# Recognition of a DUF4259 protein by a helical minibinder

The target was a DUF4259 domain-containing protein from Pseudomonadota.

Target sequence: MGTWANDSFGNDDAADWLDELTDRNDLGLVRETVARVLTAEGYLEAPDAAEALAACEVLAAARGRPTAAAQDEDALMDWLARVEPVVDDALVAQAVQAIDRILGADSELRELWEESGGLEDWQGEVRALRGNLVG

Starting binder: NRRNREREREELEELREEIIEMMREAIIEIEEYAKEGGEESEKIIYRLKWILDILAYRLAEAEEELEELEEEQ

Structure prediction before any mutation:
């Protein structure tokens, strides 16, 4: 039914990031990626935001609440089965803060979606991911 | 009712055509900036590729909605 949920991994930045994740055996890259958004000063560039959304997808899936986009990524699901990462509540809280930063002002990725006429749909998908993280 | 569904179909078909045209324009711009080269052109191409990715996503959604309306006939 749902073949429309590839936006988090359907861009080159997120795809390259996922390839890097599969060479790792823990959540170190996820932590680094989330931290990069939280420590960004001023304007948040789209590559950093796209990678952070991919990192949030990993965290939601690791907590047993994958989005449809994450379920369709065999490389991610295979990685999760192999590594079985443990996600602590502090990292989830940081991921939520990163999502709120990406949805907020001075976010290049938000501007690109707004300029292309898809802002509300994108915001809805990102908020759904946020819900899977906290839920 | 049938009138509302016909209006929805016509609006979705028009949106699909607009998205396709915007994608065509973005591809032409990417090709033109690729010929010029340089750091400034690379930044513009990066943003155009993001716009293309977003438009492709929106096109897929519009096409799925059109398929759903066709199945309700």
């Amino acid at each position: 039914m749902g073949t429309w949920a590839n936006d988090s991994f359907g861009n080159d930045d997120a795809a390259d990031w996922l390839d890097e994740l599969t060479d790792r055996n823990d959540l170190g890259l996820v932590r680094e990626t989330v931290a990069r958004v939280l420590t960004a000063e001023g304007y948040l560039e789209a590559p950093d935001a796209a990678e952070a959304l991919a990192a949030c997808e990993v965290l939601a899936a690791a907590r047993g609440r994958p989005t449809a986009a994450a379920q369709d990524e065999d490389a991610l699901m295979d990685w999760l089965a192999r590594v079985e990462p443990v996600v602590d509540d502090a990292l989830v809280a940081q991921a939520v803060q990163a999502i709120d930063r990406i949805l907020g002002a001075d976010s290049e990725l938000r501007e690109l979606w707004e300029e292309s006429g898809g802002l509300e749909d994108w915001q809805g998908e990102v908020r759904a991911l946020r819900g899977n993280l906290v839920g | 009712n049938r009138r509302n569904r016909e209006r929805e179909r016509e609006e979705l078909e028009e949106l699909r055509e607009e998205i396709i045209e915007m994608m065509r324009e973005a591809i032409i711009e990417i090709e033109e900036y690729a010929k010029e080269g340089g750091e400034e052109s690379e930044k513009i191409i990066y943003r155009l590729k993001w716009i293309l990715d977003i438009l492709a996503y929106r096109l897929a959604e519009a096409e799925e909605e059109l398929e759903e309306l066709e199945e309700e006939q």

Every structure and effect on binding described here came from calculation, not from experiment.

## The far end of the second helix

The first round made the replacement E64F in the binder's second helix, where the glutamate had no lasting contact with the target. It was predicted to be tolerated. The phenylalanine found no partner either, and the starting design remained the parent, the best design so far and the basis for the next round.

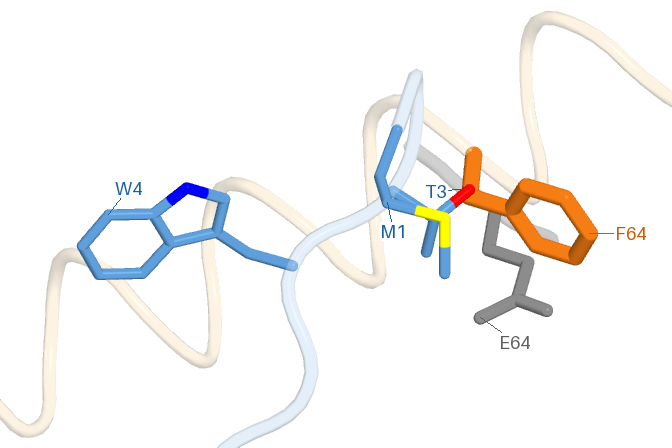
E64F near target M1, T3 and W4, with the old side chain in gray, the new one in orange and target residues in blue. Only one of the repeated predictions is pictured each time, with dashes for its possible hydrogen bonds; some don't hold up in repeat predictions, and the text doesn't count them.

Round two shortened the same free glutamate with E64D. The calculation neither favored nor disfavored it, and the parent stood. Aspartate kept the charge and also stayed clear of the target.

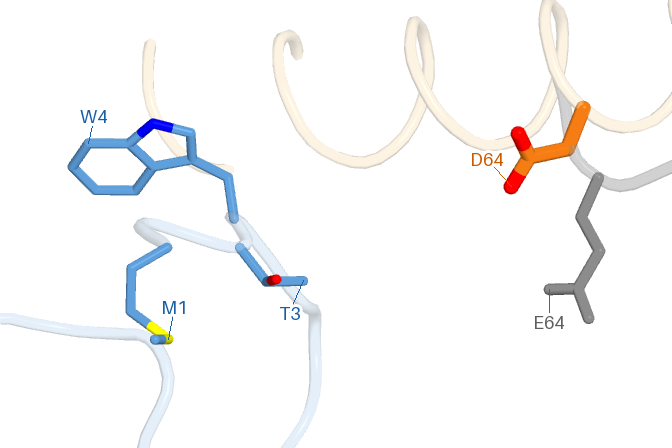
E64D with target M1, T3 and W4.

Round three combined E64D with E61A. Binder E61 lay close to the like charges of target D121 and E125. The pair came out level in the prediction and was not kept. Neither new residue engaged the target, and removing the apparent repulsion brought no evident gain.

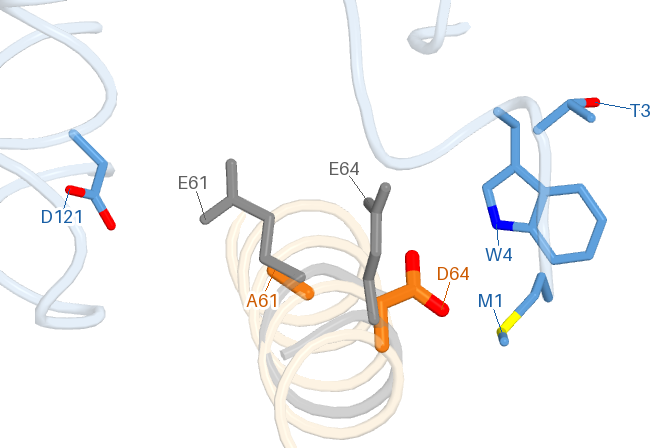
E61A and E64D with target M1, T3, W4 and D121.

## The aromatic residues of the binding face

Round four paired W50I with E64R. The binder's tryptophan rested against target N11, A50, L109 and L112, while E64 was free. The variant was about as likely to bind, by the model, and the parent was retained. Of those partners, isoleucine kept only L112, and R64 found none. The binder shifted, however, so that its R58 hydrogen-bonded to the backbone of target G117 and lay against G118, which may have offset the loss.

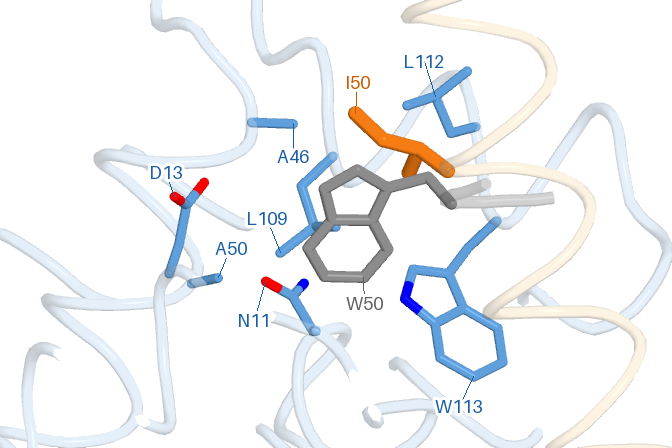
W50I with target N11, D13, A46, A50, L109, L112 and W113.

Round five introduced M22H and Y57Q. M22, in the binder's first helix, had no steady partner, and Y57 lay against target D7 and W113. The variant was superior by the score and became the parent. H22 brushed target E115 and S116, while Q57 kept W113 but left D7. Binder W50 gained target A46, L55 reached S116, and R58 bonded to the G117 backbone, although binder Y46 lost its packing against D13. The helix may have seated better, but neither replacement could be credited alone.

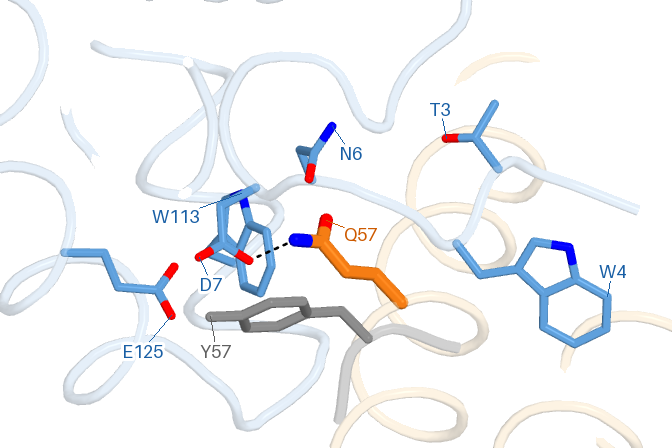
Y57Q with target T3, W4, N6, D7, W113 and E125.

## Around target W113 and the glycines beyond it

Round six made D53N and R58Q. Binder D53 had no regular contact, whereas R58 lay across target W113, G117 and G118 and hydrogen-bonded to the backbone of S116 and G117. The calculation strongly disfavored the pair, which was dropped. N53 gained a bond to the backbone of target G10, but Q58 kept only the S116 bond, and binder W50, I54 and L55 each lost packing. Glutamine may have been too short to cover the same surface, though N53 could have contributed.

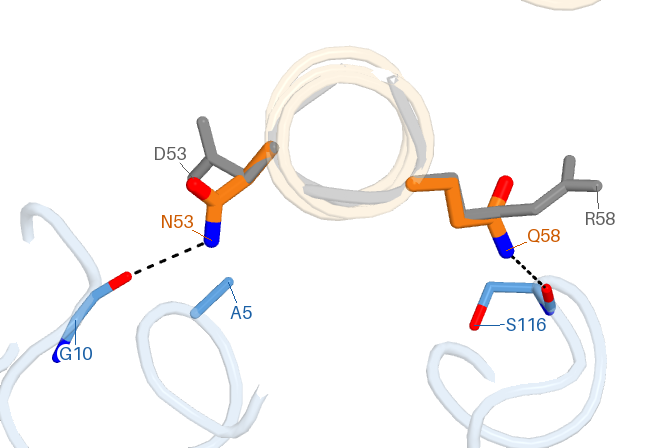
R58Q and D53N with target A5, G10 and S116, the parent laid onto the new pose.

In round seven the replacement was E61S, at a glutamate that had no steady target contact in this parent. It was predicted to be advantageous and was carried forward. Serine only grazed target W4, which hardly explained the gain. Removing a charge near an acidic surface might have helped, but E61A had shown no benefit in its earlier background.

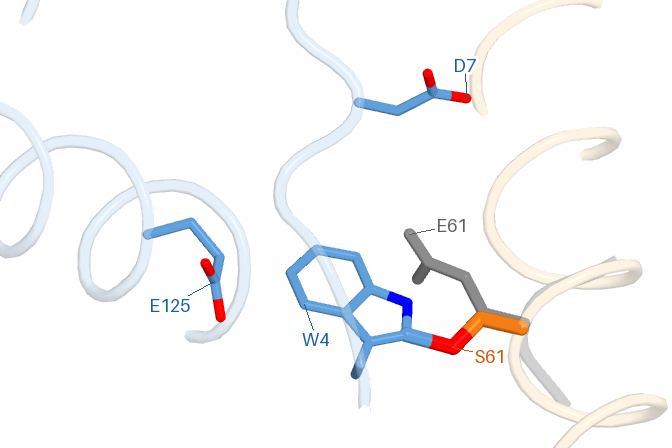
E61S with target W4, D7 and E125.

Round eight joined I51T to R58K. Binder I51 leaned on target L112 and E115, and R58 still spanned W113 and the backbone from S116 to G118. This variant came out far behind in the prediction and was set aside. Neither new residue held a contact, and the binder moved, its W50 leaving target N11, A46 and P47 for W113. Lysine preserved the charge without arginine's flat, multiply hydrogen-bonding tip, and threonine offered less nonpolar surface than isoleucine. Either could have mattered.

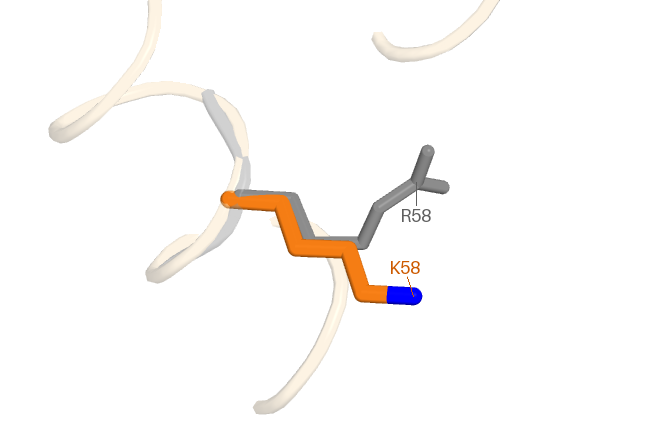
R58K, with the parent laid onto the new pose and no target residue near enough to draw.

Round nine tested I54Y alone, at a binder residue nestled against target L112, W113 and S116. By the model, the variant was much less likely to bind, so the parent stayed. Tyrosine lost L112 and reached G117 and G118 as the pose shifted. Binder R58 came off W113, and W50 came off target A46 and P47. The ring was probably too large for the site and displaced its neighbors.

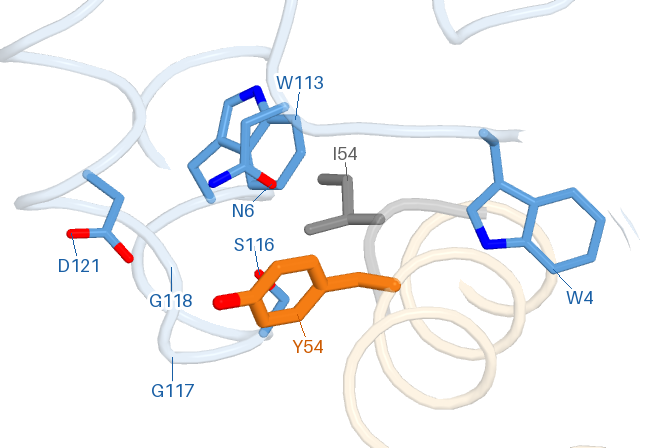
I54Y with target W4, N6, W113, S116, G117, G118 and D121.

Round ten made I54L and R58Y, changing the binder's contact with target L112, W113 and S116 together with its hold on the glycines. The pair was predicted to be severely damaging and was discarded. The model could not place the variant reliably, so no new contacts could be read and the two effects could not be separated.

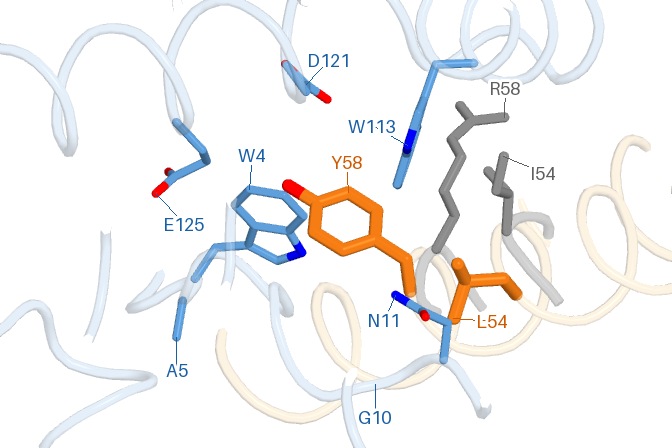
R58Y and I54L, laid onto the parent's pose, with target W4, A5, G10, N11, W113, D121 and E125.

## Facing target L112, E115 and S116

Round eleven combined I51S, at the isoleucine lying on target L112 and E115, with E68L, at a binder position without a steady partner. The variant was far inferior by the score and was not kept. S51 only skimmed L112 and S116, and L68 made no contact. Lost nonpolar packing at position 51 was the likelier cause, in keeping with the threonine variant.

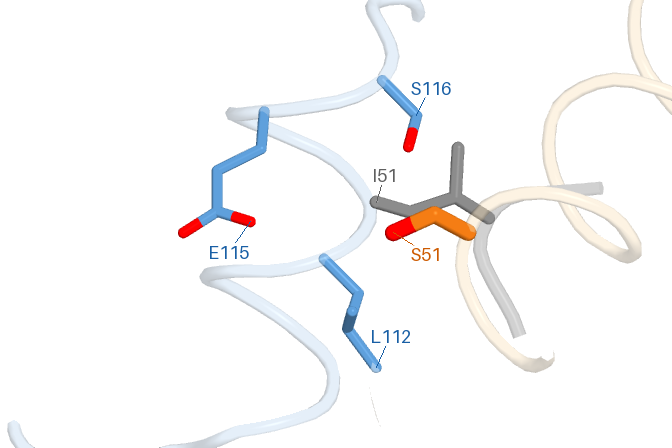
I51S with target L112, E115 and S116.

Round twelve changed the same isoleucine with I51L and added E64R at the unengaged glutamate. The calculation strongly favored this variant, which became the parent. L51 lay against target E115 and S116, and R64 just reached A5. Binder W50 gained target A50 and R58 packed against S116, while I54 left S116 and R58 lost its G117 bond. Leucine branches farther from the backbone than isoleucine, which may have fitted this surface of the target helix better.

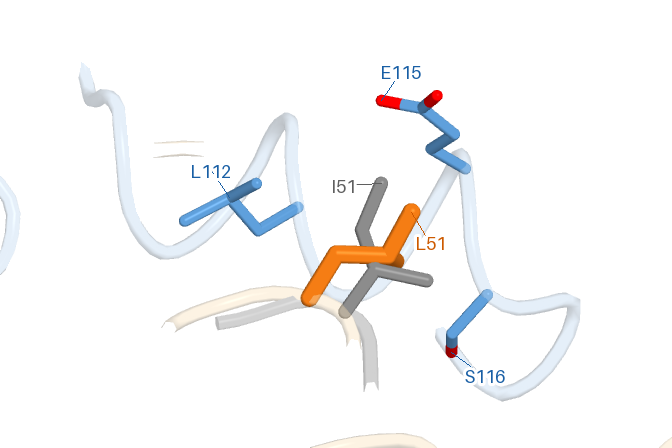
I51L with target L112, E115 and S116.

Round thirteen reversed one of those replacements with R64E, at the arginine that brushed target A5. The reversal was predicted to be tolerated, and the parent kept R64. Glutamate again made no steady contact. Because the variant differed from the previous parent only by I51L, the leucine evidently accounted for most of the preceding gain.

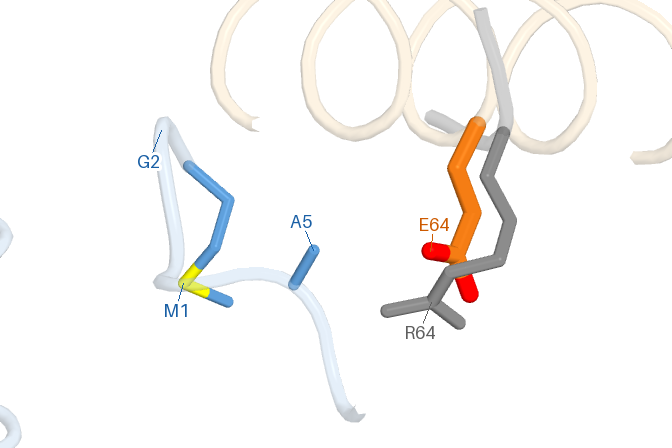
R64E with target M1, G2 and A5.

## The acidic patch and the margins of the core

Round fourteen made R47E and L55G. Binder R47 formed salt bridges with target E108 and E111, hydrogen-bonded to Y43 and lay along L112, while L55 touched S116. The pair fell far behind in the prediction and was dropped. E47 put a negative charge beside E108, and G55 had no contact, although L51 gained L112 and R58 regained the G117 bond. Charge reversal was a plausible cause, but glycine also removed packing and tends to destabilize helices.

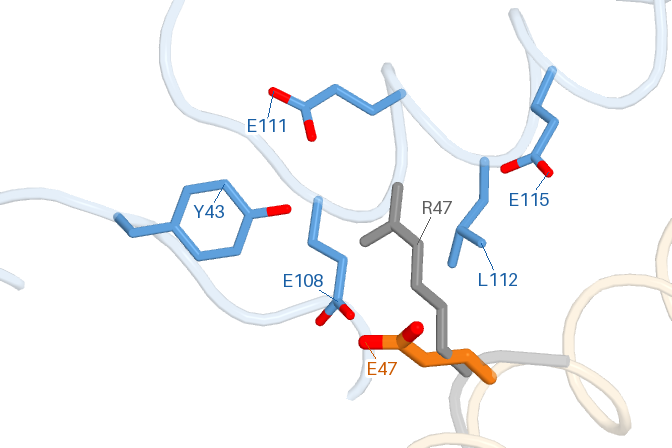
R47E with target Y43, E108, E111, L112 and E115.

Round fifteen paired E36Q, at a free position in the binder's first helix, with D53G, at an aspartate that now grazed target G10. The score could hardly distinguish the variant from the parent, which stayed. Neither new residue engaged the target, suggesting that the aspartate contributed little.

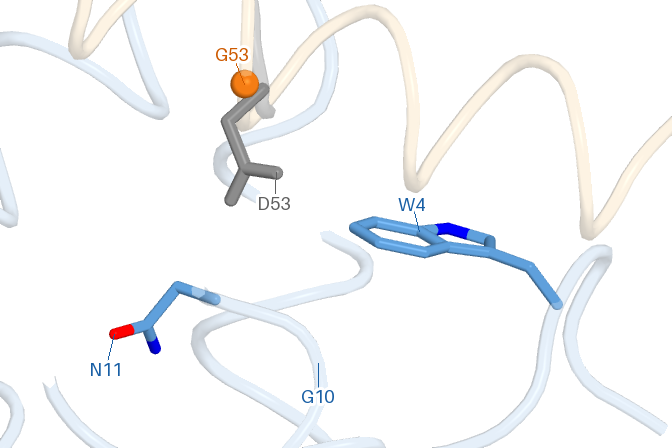
D53G with target W4, G10 and N11.

Round sixteen changed that aspartate with D53M and its neighbor with I54S. Binder I54 was then resting on target L112 and W113. The calculation heavily disfavored the combination, and it was not kept. M53 reached target N11, but S54 retained only W113. Binder R47 lost its links to Y43 and E111, and W50 lost target A46. Serine was probably too small and polar for this site, though the bulkier methionine may have shared the blame.

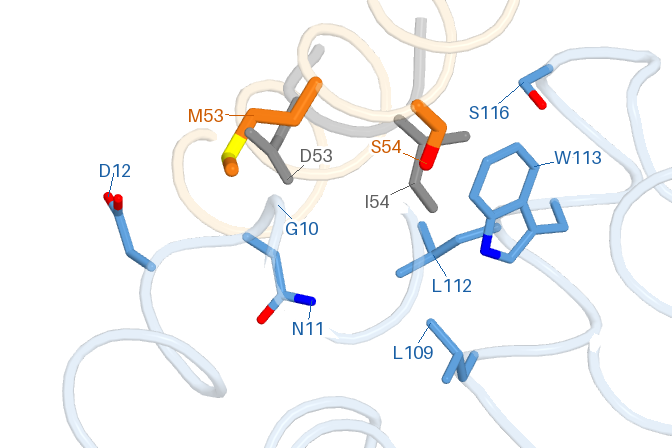
I54S and D53M with target G10, N11, D12, L109, L112, W113 and S116.

Round seventeen combined R47A with D53N, replacing the binder's partner for target Y43, E108, E111 and L112 and the aspartate beside G10. The variant was far less likely to bind, by the model, and the parent stood. No dependable pose emerged. Losing the salt bridges was a reasonable explanation, but D53N had also been present in round six and was never tested alone.

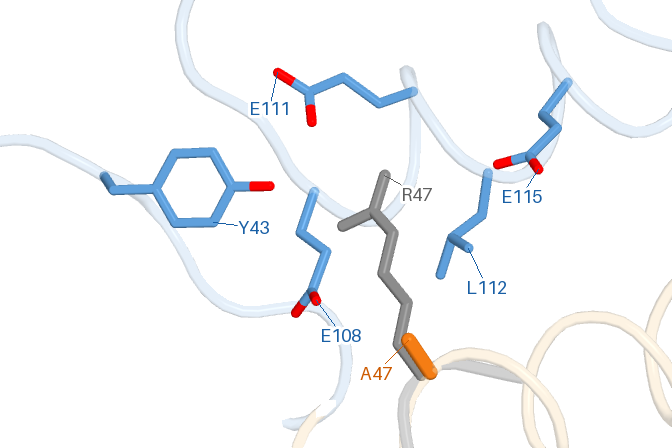
R47A, laid onto the parent's pose, with target Y43, E108, E111, L112 and E115.

## The assembled interface

The best design was the one from round twelve, carrying M22H, I51L, Y57Q, E61S and E64R. It came out far ahead of the start in the prediction, with a confidently modelled interface.

Final binder: NRRNREREREELEELREEIIEHMREAIIEIEEYAKEGGEESEKIIYRLKWLLDILAQRLASAERELEELEEEQ

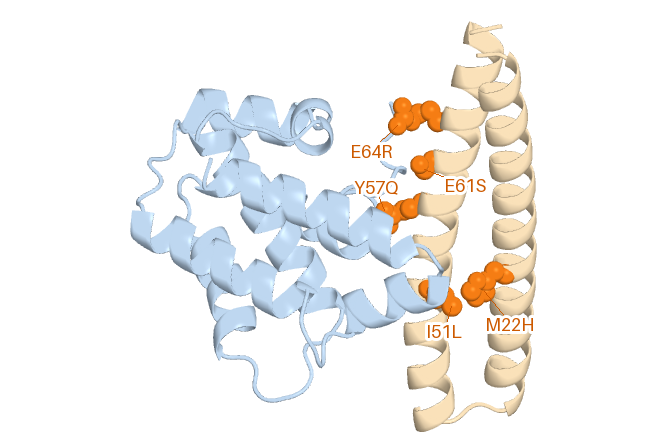
The final complex, with the target in pale blue, the binder in pale orange and the side chains that differ from the start as orange spheres.

The predictions favored a single helical face with a nonpolar center and an arginine at each end. Binder R47 met target E108 and E111, while R58 covered W113 and bonded to the S116 backbone. Every variant lacking either arginine fared much worse, although each carried a second replacement.

Between them, the calculation preferred medium-sized aliphatic side chains: leucine at 51 against target E115 and S116, and isoleucine at 54 against L112 and W113. Binder W50 spread across target N11, D13, A46, P47, A50, L109 and L112, yet a variant with isoleucine there was tolerated in an early parent. Binder Y46, L55 and Q57 completed the face, and serine was favored over glutamate at 61 for no clear structural reason. Position 64 accepted aromatic, acidic and basic residues alike.

The predictions argued against a bulky ring at 54 and, less directly, against small polar residues at 51 or 54, a negative charge at 47, and substitutes for arginine at 58, even lysine.